An antibody Fv against a winged helix-turn-helix domain

Our target was a winged helix-turn-helix domain-containing protein from Pseudomonadota, possibly a single domain of a longer chain.

Target sequence: MSEIIGTNAGTIWRYLDKHGPTTVAKLIRETGVDEKTIQRSIGWLAQEDKVTIELVNRAETIALK

The binder began as this antibody Fv: VH: QVQLQQSGAELVRAGSSVKMSCKASGYNSDNHAINWVKQRPGQGLEWIGYILQKNGQASYNEKFKGKTTLTVDRSSSTAYMQLRSLTSEDAAVYFCARQDFVLLAGSDPYETSWGQGTTLTVSS VL: DIQMTQTTSSLSASLGDRVTISCRASQDISRFLNWYQQKPDGTVKLLIYYASKLASGVPSRFSGSGSGTDYSLTISNLEHEDIATYFCQQDLGDTSTFGGGTKLEIK

Predicted complex (target, then binder):
Amino acid sequence: MSEIIGTNAGTIWRYLDKHGPTTVAKLIRETGVDEKTIQRSIGWLAQEDKVTIELVNRAETIALK
Amino acid sequence: QVQLQQSGAELVRAGSSVKMSCKASGYNSDNHAINWVKQRPGQGLEWIGYILQKNGQASYNEKFKGKTTLTVDRSSSTAYMQLRSLTSEDAAVYFCARQDFVLLAGSDPYETSWGQGTTLTVSS
Amino acid sequence: DIQMTQTTSSLSASLGDRVTISCRASQDISRFLNWYQQKPDGTVKLLIYYASKLASGVPSRFSGSGSGTDYSLTISNLEHEDIATYFCQQDLGDTSTFGGGTKLEIK
């Protein structure tokens, strides 16, 4: 597993803990991290059963369980 | 605290192009996006698009594709917006803006920074 | 495209009043809604994000509420510094749209 993916997964987790639910689009705009890396880091969190992922009007929405 | 300083007012002839700048100062990281917003006189705000400082990846409002090009100079923390084929409809104030969360010391205040705006006037 | 509607374009209120500004989305935006203040000199700042969360440094007399398609900003105990235009913004997807704005005057 890339250290970059694990590091960004931790950043996303802290974001969700502090600011509540977000979208992939917002994460890209606010972190400046490319979509591919964001998606892989969300996959890390989902595999660890840490987040829910839902589509709202074609936007991927991520929240802590 | 990041501050965004935008280039000065422009008076430009219809049909030509203009390029304006947005420079970040203060605490500065290339891990963020710069958003651009248009405001015509007496009108509301209209989102143009964003550009990622780190890699120059941009996303545009469909209305502004073909009208605008967003670029960055990674070495100077400066973002640029070029408008082409200017018409009177392009006369407006243009803002740059970014949203950050502060990772240092474990504090994550949700903050924004908006530039002061660049006024564009288009002459016939 | 998600349209954002602020039906009240201007309102006037007295110091100390409580006012509520409404914003409606054309589609469900799941609370991905922000409120901005634009002062008469043109400066813009974020007041509220995710429908109800207060941005850094914003006085607690500002509050946001709503869900689905209907949202509101409430300003309690109006002060002279609250003279501004208030915009809602949806930021659910890769694109974003603003409402038309509501100009607040203090009399």

I number each chain sequentially, without an antibody numbering scheme. H: and L: mark the binder's heavy and light chains, and unprefixed residues belong to the target.

The site included a helix bearing Tyr15, Lys18 and His19, a loop through Pro21, Thr22 and Thr23, and a helix bearing Ala25, Lys26, Arg29, Glu30 and Thr31. Gly32 followed that helix, and the stretch from Val56 to Thr61 lay alongside.

All the structures and binding effects I describe were computed, and none was measured. Each candidate was built from, and compared with, the best design up to that point, which I call the incumbent.

1. With H:Y110K and L:K53S in place, predicted binding was far weaker than for the starting design. H:Tyr110, in CDR-H3, had rested against His19 and Glu30 and hydrogen-bonded to Lys26 and Glu30. L:Lys53, in CDR-L2, had also leaned on His19. The candidate could not be placed reliably on the target, so there were no new contacts to inspect. Disturbing both neighbors of His19 may have been costly, but I could blame neither substitution alone. The starting design stayed.

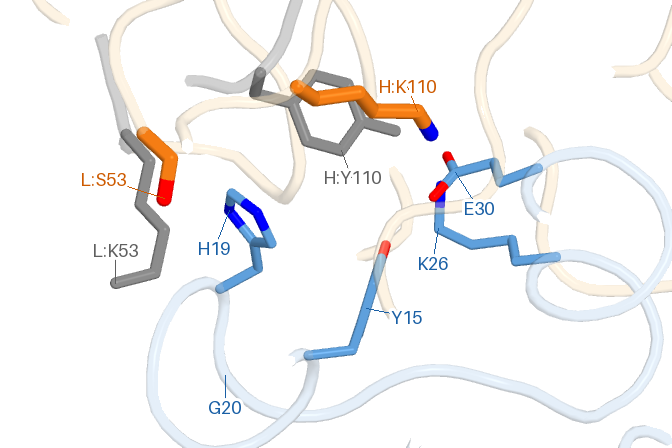
H:Y110K and L:K53S laid onto the earlier pose near His19, Lys26 and Glu30, with old side chains gray, new ones orange and target residues blue. Each close-up shows one of several predicted models, with close polar atoms joined by dashes; some don't hold up in repeat predictions, and the text doesn't count them.

2. The H:Q99E variant was predicted to be better able to bind the target. This CDR-H3 residue lay against Glu30 before and after, so the substitution brought negative charges together, which is usually unfavorable. Elsewhere, H:His32 gained a hydrogen bond to the Glu30 backbone, while the light chain lost some contacts with Thr23, Lys26 and Arg29. The contacts did not clearly explain the gain. This candidate became the incumbent.

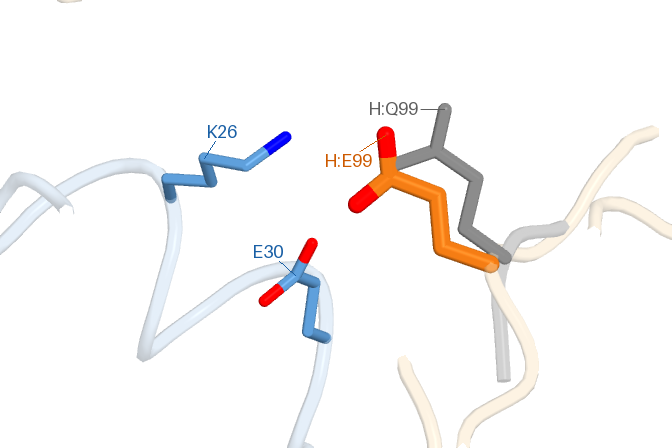
H:Q99E beside Lys26 and Glu30.

3. After H:F101I and L:A51T, the binder was expected to hold the target more loosely than the incumbent did. The ring of H:Phe101, in CDR-H3, had covered Tyr15, Glu30 and Thr31, whereas the smaller, branched isoleucine reached only Tyr15. Neither L:Ala51 nor its replacement in CDR-L2 made steady target contact. Lost ring packing seemed the likelier cause, though the substitutions were never separated. Both were dropped.

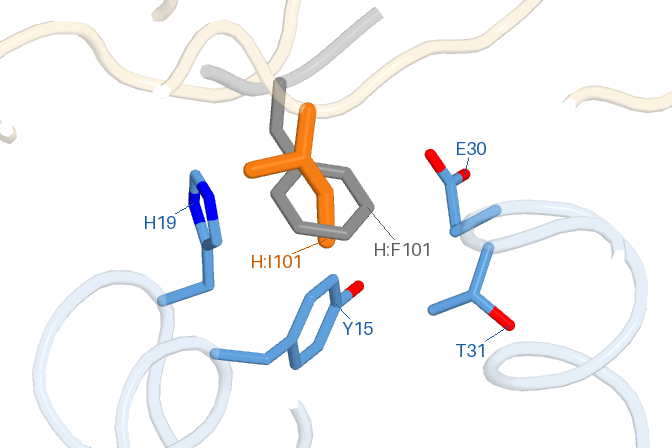
H:F101I with Tyr15, Glu30 and Thr31.

4. For H:L52N with H:Y110K, the computed effect on binding was favorable. In CDR-H2, H:Leu52 had nestled against Ile28 and Gly32; asparagine instead hydrogen-bonded to the Arg29 backbone. H:Lys110 gave up the tyrosine's hydrogen bonds to Lys26 and Glu30, formed one to Tyr15 and stayed against His19, despite the like charge of nearby Lys26. H:Asn55 also bonded to the Gly32 backbone, and L:Asp91 gained a salt bridge to Arg29, while other heavy-chain contacts with Arg29 and Glu30 disappeared.

Polar side chains may suit the exposed backbone at this helix end, but the credit belonged to the pair. Evidently H:Y110K, also present in the first candidate, could be accommodated in a different setting. Both substitutions entered the incumbent.

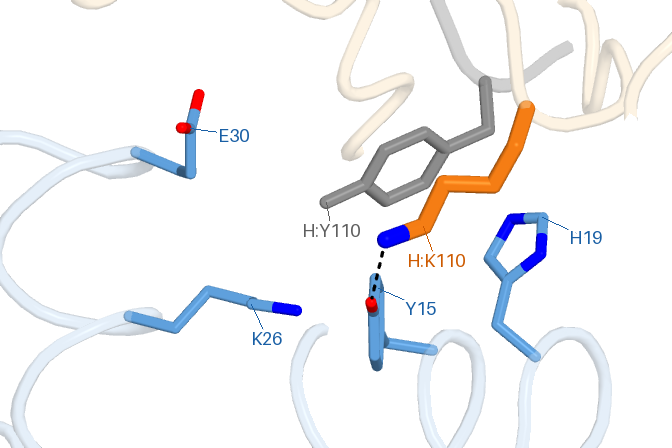
H:Y110K among Tyr15, His19, Lys26 and Glu30.

5. Upon L:S96W, the complex was predicted to form about as readily as before. L:Ser96, in CDR-L3, had no consistent target contact, and even tryptophan only grazed Arg29. A salt bridge appeared between H:Glu99 and Lys26, while that between L:Asp91 and Arg29 vanished. The extra bulk apparently found little to cover, and the incumbent stood.

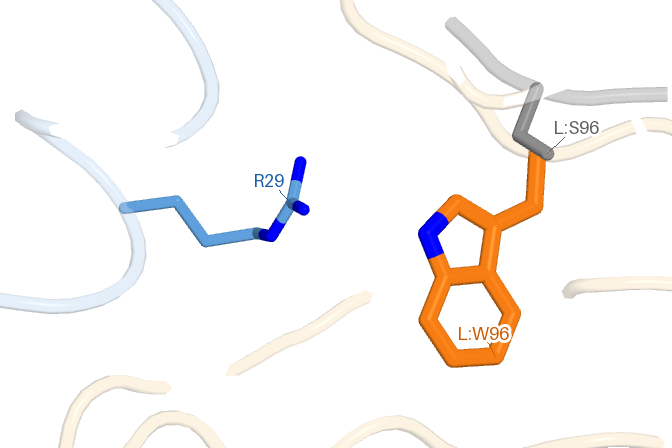
L:S96W near Arg29.

6. With H:N31Y in place, modelled binding was weaker than for the incumbent. H:Asn31, in CDR-H1, had just brushed Glu30, whereas tyrosine lay against both Glu30 and Tyr15. Across the interface, however, the framework residue L:Tyr49 lost its hydrogen bond to His19. Better local packing may have come at the expense of the fit elsewhere. The asparagine stayed.

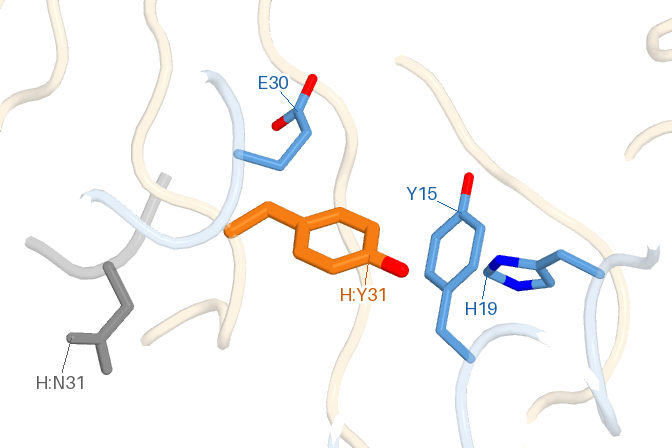
H:N31Y with Tyr15, His19 and Glu30, the old binder laid onto the new pose.

7. The L:F32Y variant was predicted to be far less able to bind. L:Phe32, in CDR-L1, had fitted against Pro21, Thr22, Thr23 and Thr61. Tyrosine added only a hydroxyl, yet the candidate yielded no trustworthy pose. I inferred that this snug spot lacked room, or a suitable partner, for a polar ring tip. Phenylalanine was retained.

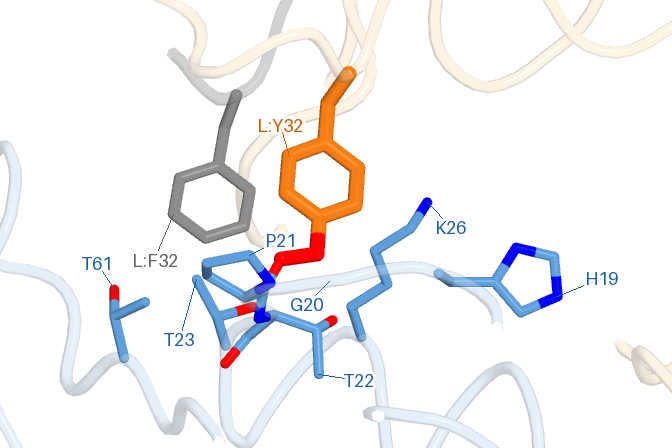
L:F32Y with Pro21, Thr22, Thr23 and Thr61.

8. After L:L92Q, the binder's predicted hold was looser than the incumbent's. L:Leu92, in CDR-L3, had touched the nonpolar Val56 and Ala59. Glutamine kept Ala59 and gained a backbone hydrogen bond to Thr23, but both it and L:Ser30 lost Val56, and L:Asp91 lost its bridge to Arg29. New light-chain contacts with Lys26 and Arg29 apparently did not compensate. Leucine, probably the better match for that greasy patch, remained.

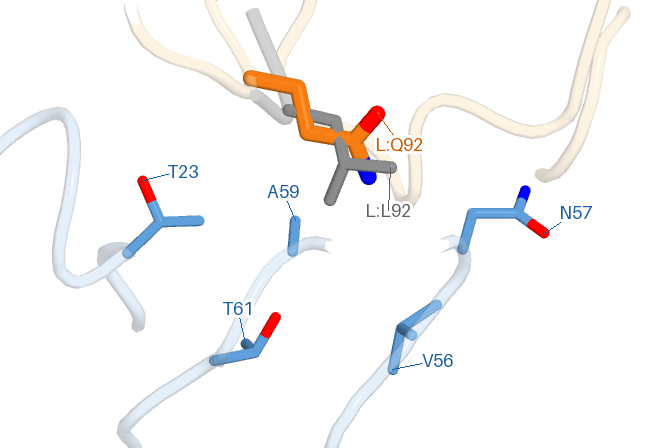
L:L92Q with Thr23, Val56 and Ala59.

9. For L:F32Y with L:D91N, the computed effect was strongly unfavorable. The pose shifted, and L:Tyr32 left the Pro21 loop to hydrogen-bond with Tyr15 and lie against Lys26. In CDR-L3, neutral L:Asn91 replaced the aspartate's salt bridges to Lys26 and Arg29 with hydrogen bonds to Lys26 alone. The heavy chain also rearranged around Arg29 and Gly32. Losing the charge may have hurt, but L:F32Y had already fared very poorly alone, so the cost of L:D91N was unknown. Neither was kept.

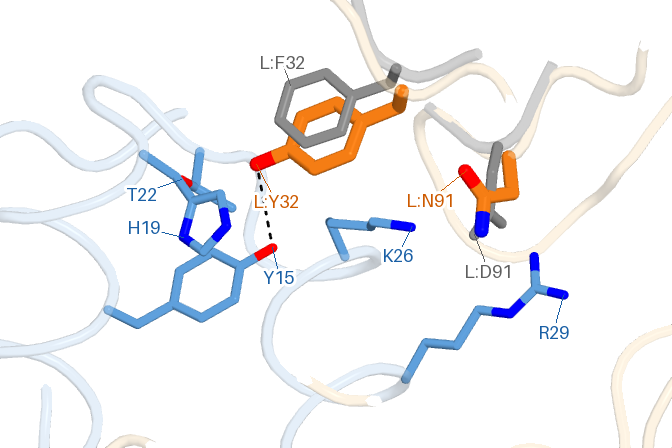
L:F32Y and L:D91N with Tyr15, Lys26 and Arg29, the old binder laid onto the new pose.

10. Upon L:S30L, the complex was predicted to form far more readily. In CDR-L1, serine had touched Val56; leucine instead settled against Pro21, whose ring offers a natural surface for a hydrophobic side chain. The pose shifted too. Arg29 gained a hydrogen bond from H:Asn35 and a salt bridge with H:Glu99, while losing H:Ala33. H:Asn52 moved its hydrogen bond from the Arg29 backbone to that of Gly32, which H:Asn55 released.

The preceding candidate had shown a similar heavy-chain rearrangement, so I suspected that the benefit lay in combining it with good light-chain packing. This became the incumbent.

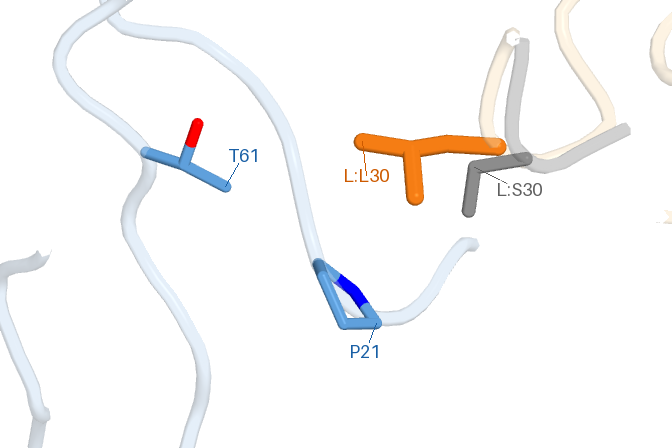
L:S30L with Pro21 and Thr61, the old binder laid onto the new pose.

11. With L:G93R in place, predicted binding was far weaker than for the incumbent. The backbone of L:Gly93, in CDR-L3, had hydrogen-bonded to Arg29. Arginine lay against Thr23 instead, and that bond disappeared along with the one from L:Thr95. L:Gln27 also lost Asn57, and L:Phe32 lost His19. A long, positive side chain near Lys26 and Arg29 plausibly unsettled the loop. Glycine stayed.

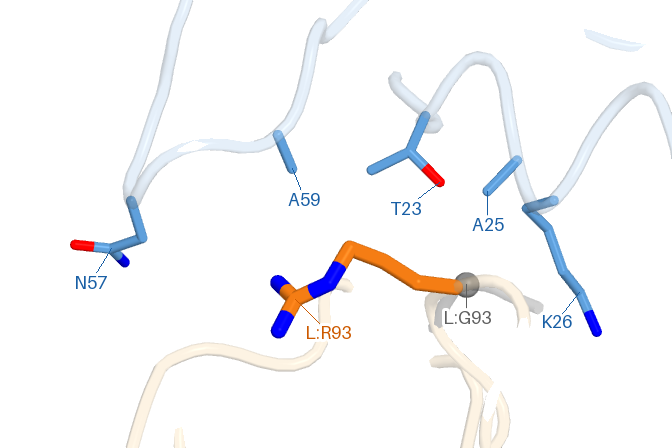
L:G93R with Thr23, Ala25 and Lys26.

12. The H:E99Q variant, restoring the original residue, was expected to be about as able to bind as the incumbent. Glutamate had paired with Arg29 while sitting near the like-charged Glu30. Glutamine surrendered that salt bridge but hydrogen-bonded to Glu30, and the changes may have roughly cancelled. Elsewhere, H:Asp108 lost its bridge to Lys18, and H:Lys110 approached Lys26. The earlier advantage of glutamate thus seemed to depend on context, though it remained in the incumbent.

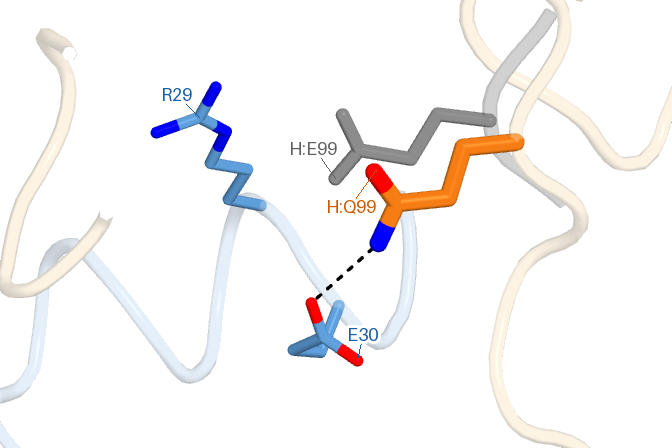
H:E99Q beside Arg29 and Glu30.

13. After L:D94A, the binder was predicted to hold on far more loosely. L:Asp94, in CDR-L3, had rested against Ala25, which alanine scarcely reached. More tellingly, the flanking L:Gly93 and L:Thr95 lost their backbone hydrogen bonds to Arg29. The aspartate had no salt bridge to the target, so it may have helped by shaping the loop. It was retained.

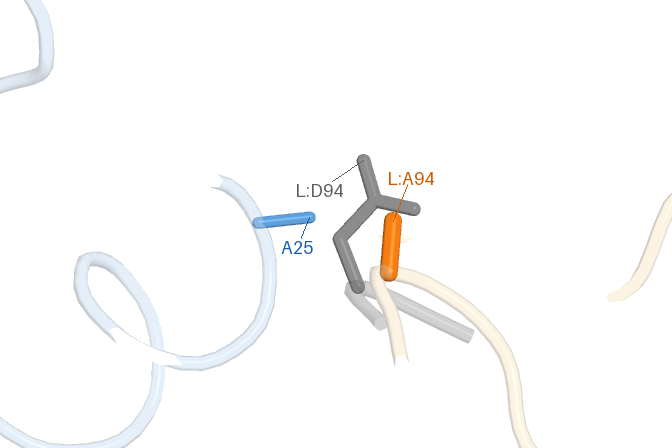
L:D94A near Ala25.

14. For L:G93D, the computed effect was about neutral. Aspartate preserved glycine's backbone hydrogen bond to Arg29, and L:Lys53 gained one to His19. This position could therefore accept a side chain, and the earlier trouble with arginine probably reflected its length or charge. The incumbent was unchanged.

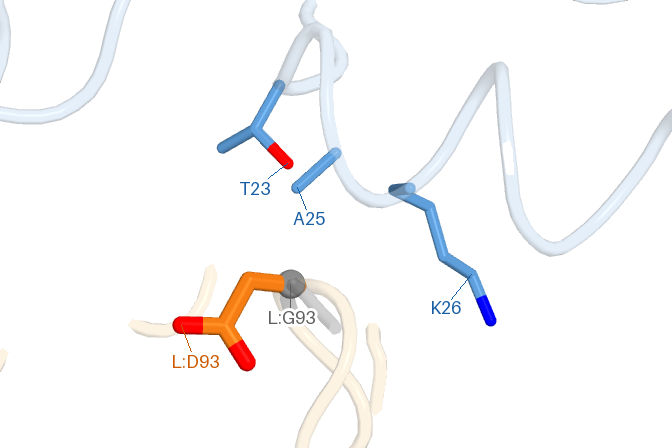
L:G93D with Thr23, Ala25 and Lys26.

15. Upon H:E99Y, the complex was predicted to form far less readily. Glutamate had lain along Arg29 and paired with its charge, whereas tyrosine made only glancing contact. The pose shifted: H:Asn35 lost Arg29, H:Phe101 lost Glu30, and H:Asn52 returned from Gly32 to the Arg29 backbone. Since neutral glutamine had been tolerated, ring bulk seemed a likelier problem than the missing charge. The substitution was discarded.

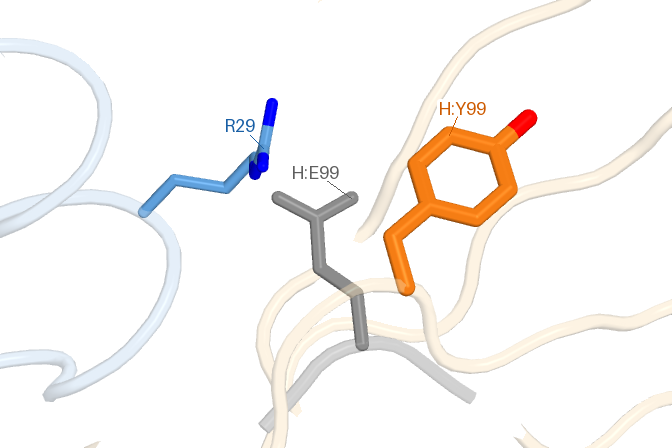
H:E99Y near Arg29, the old binder laid onto the new pose.

The best design overall was therefore candidate 10, carrying H:L52N, H:Q99E, H:Y110K and L:S30L. Its interface was modelled with confidence, and its predicted binding far exceeded that of the start.

Final sequence: VH: QVQLQQSGAELVRAGSSVKMSCKASGYNSDNHAINWVKQRPGQGLEWIGYINQKNGQASYNEKFKGKTTLTVDRSSSTAYMQLRSLTSEDAAVYFCAREDFVLLAGSDPKETSWGQGTTLTVSS VL: DIQMTQTTSSLSASLGDRVTISCRASQDILRFLNWYQQKPDGTVKLLIYYASKLASGVPSRFSGSGSGTDYSLTISNLEHEDIATYFCQQDLGDTSTFGGGTKLEIK

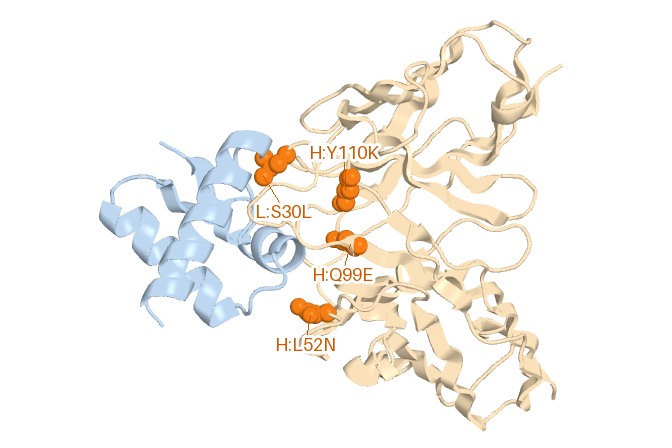
The final complex, with the target pale blue, the binder pale orange and side chains differing from the start as orange spheres.

So what did this target want? The predictions favored surrounding Arg29 with H:Asn35, H:Tyr50, H:Glu99, L:Ser96 and the backbone of L:Gly93 and L:Thr95. That arrangement appeared to need aspartate at L:94, accepted glycine or aspartate at L:93, and accepted glutamate or glutamine at H:99.

They also favored nonpolar packing: leucine at L:30 against Pro21, phenylalanine at L:32, and leucine at L:92. With less certainty, because the evidence came from paired substitutions, they favored phenylalanine at H:101 over Glu30 and Thr31, aspartate at L:91 opposite Lys26, and asparagine at H:52 by the Gly32 backbone.

They argued against tyrosine at L:32, H:31 or H:99, glutamine at L:92, arginine at L:93 and alanine at L:94. Above all, they favored side chains that added local fit while preserving the hydrogen bonds around Arg29.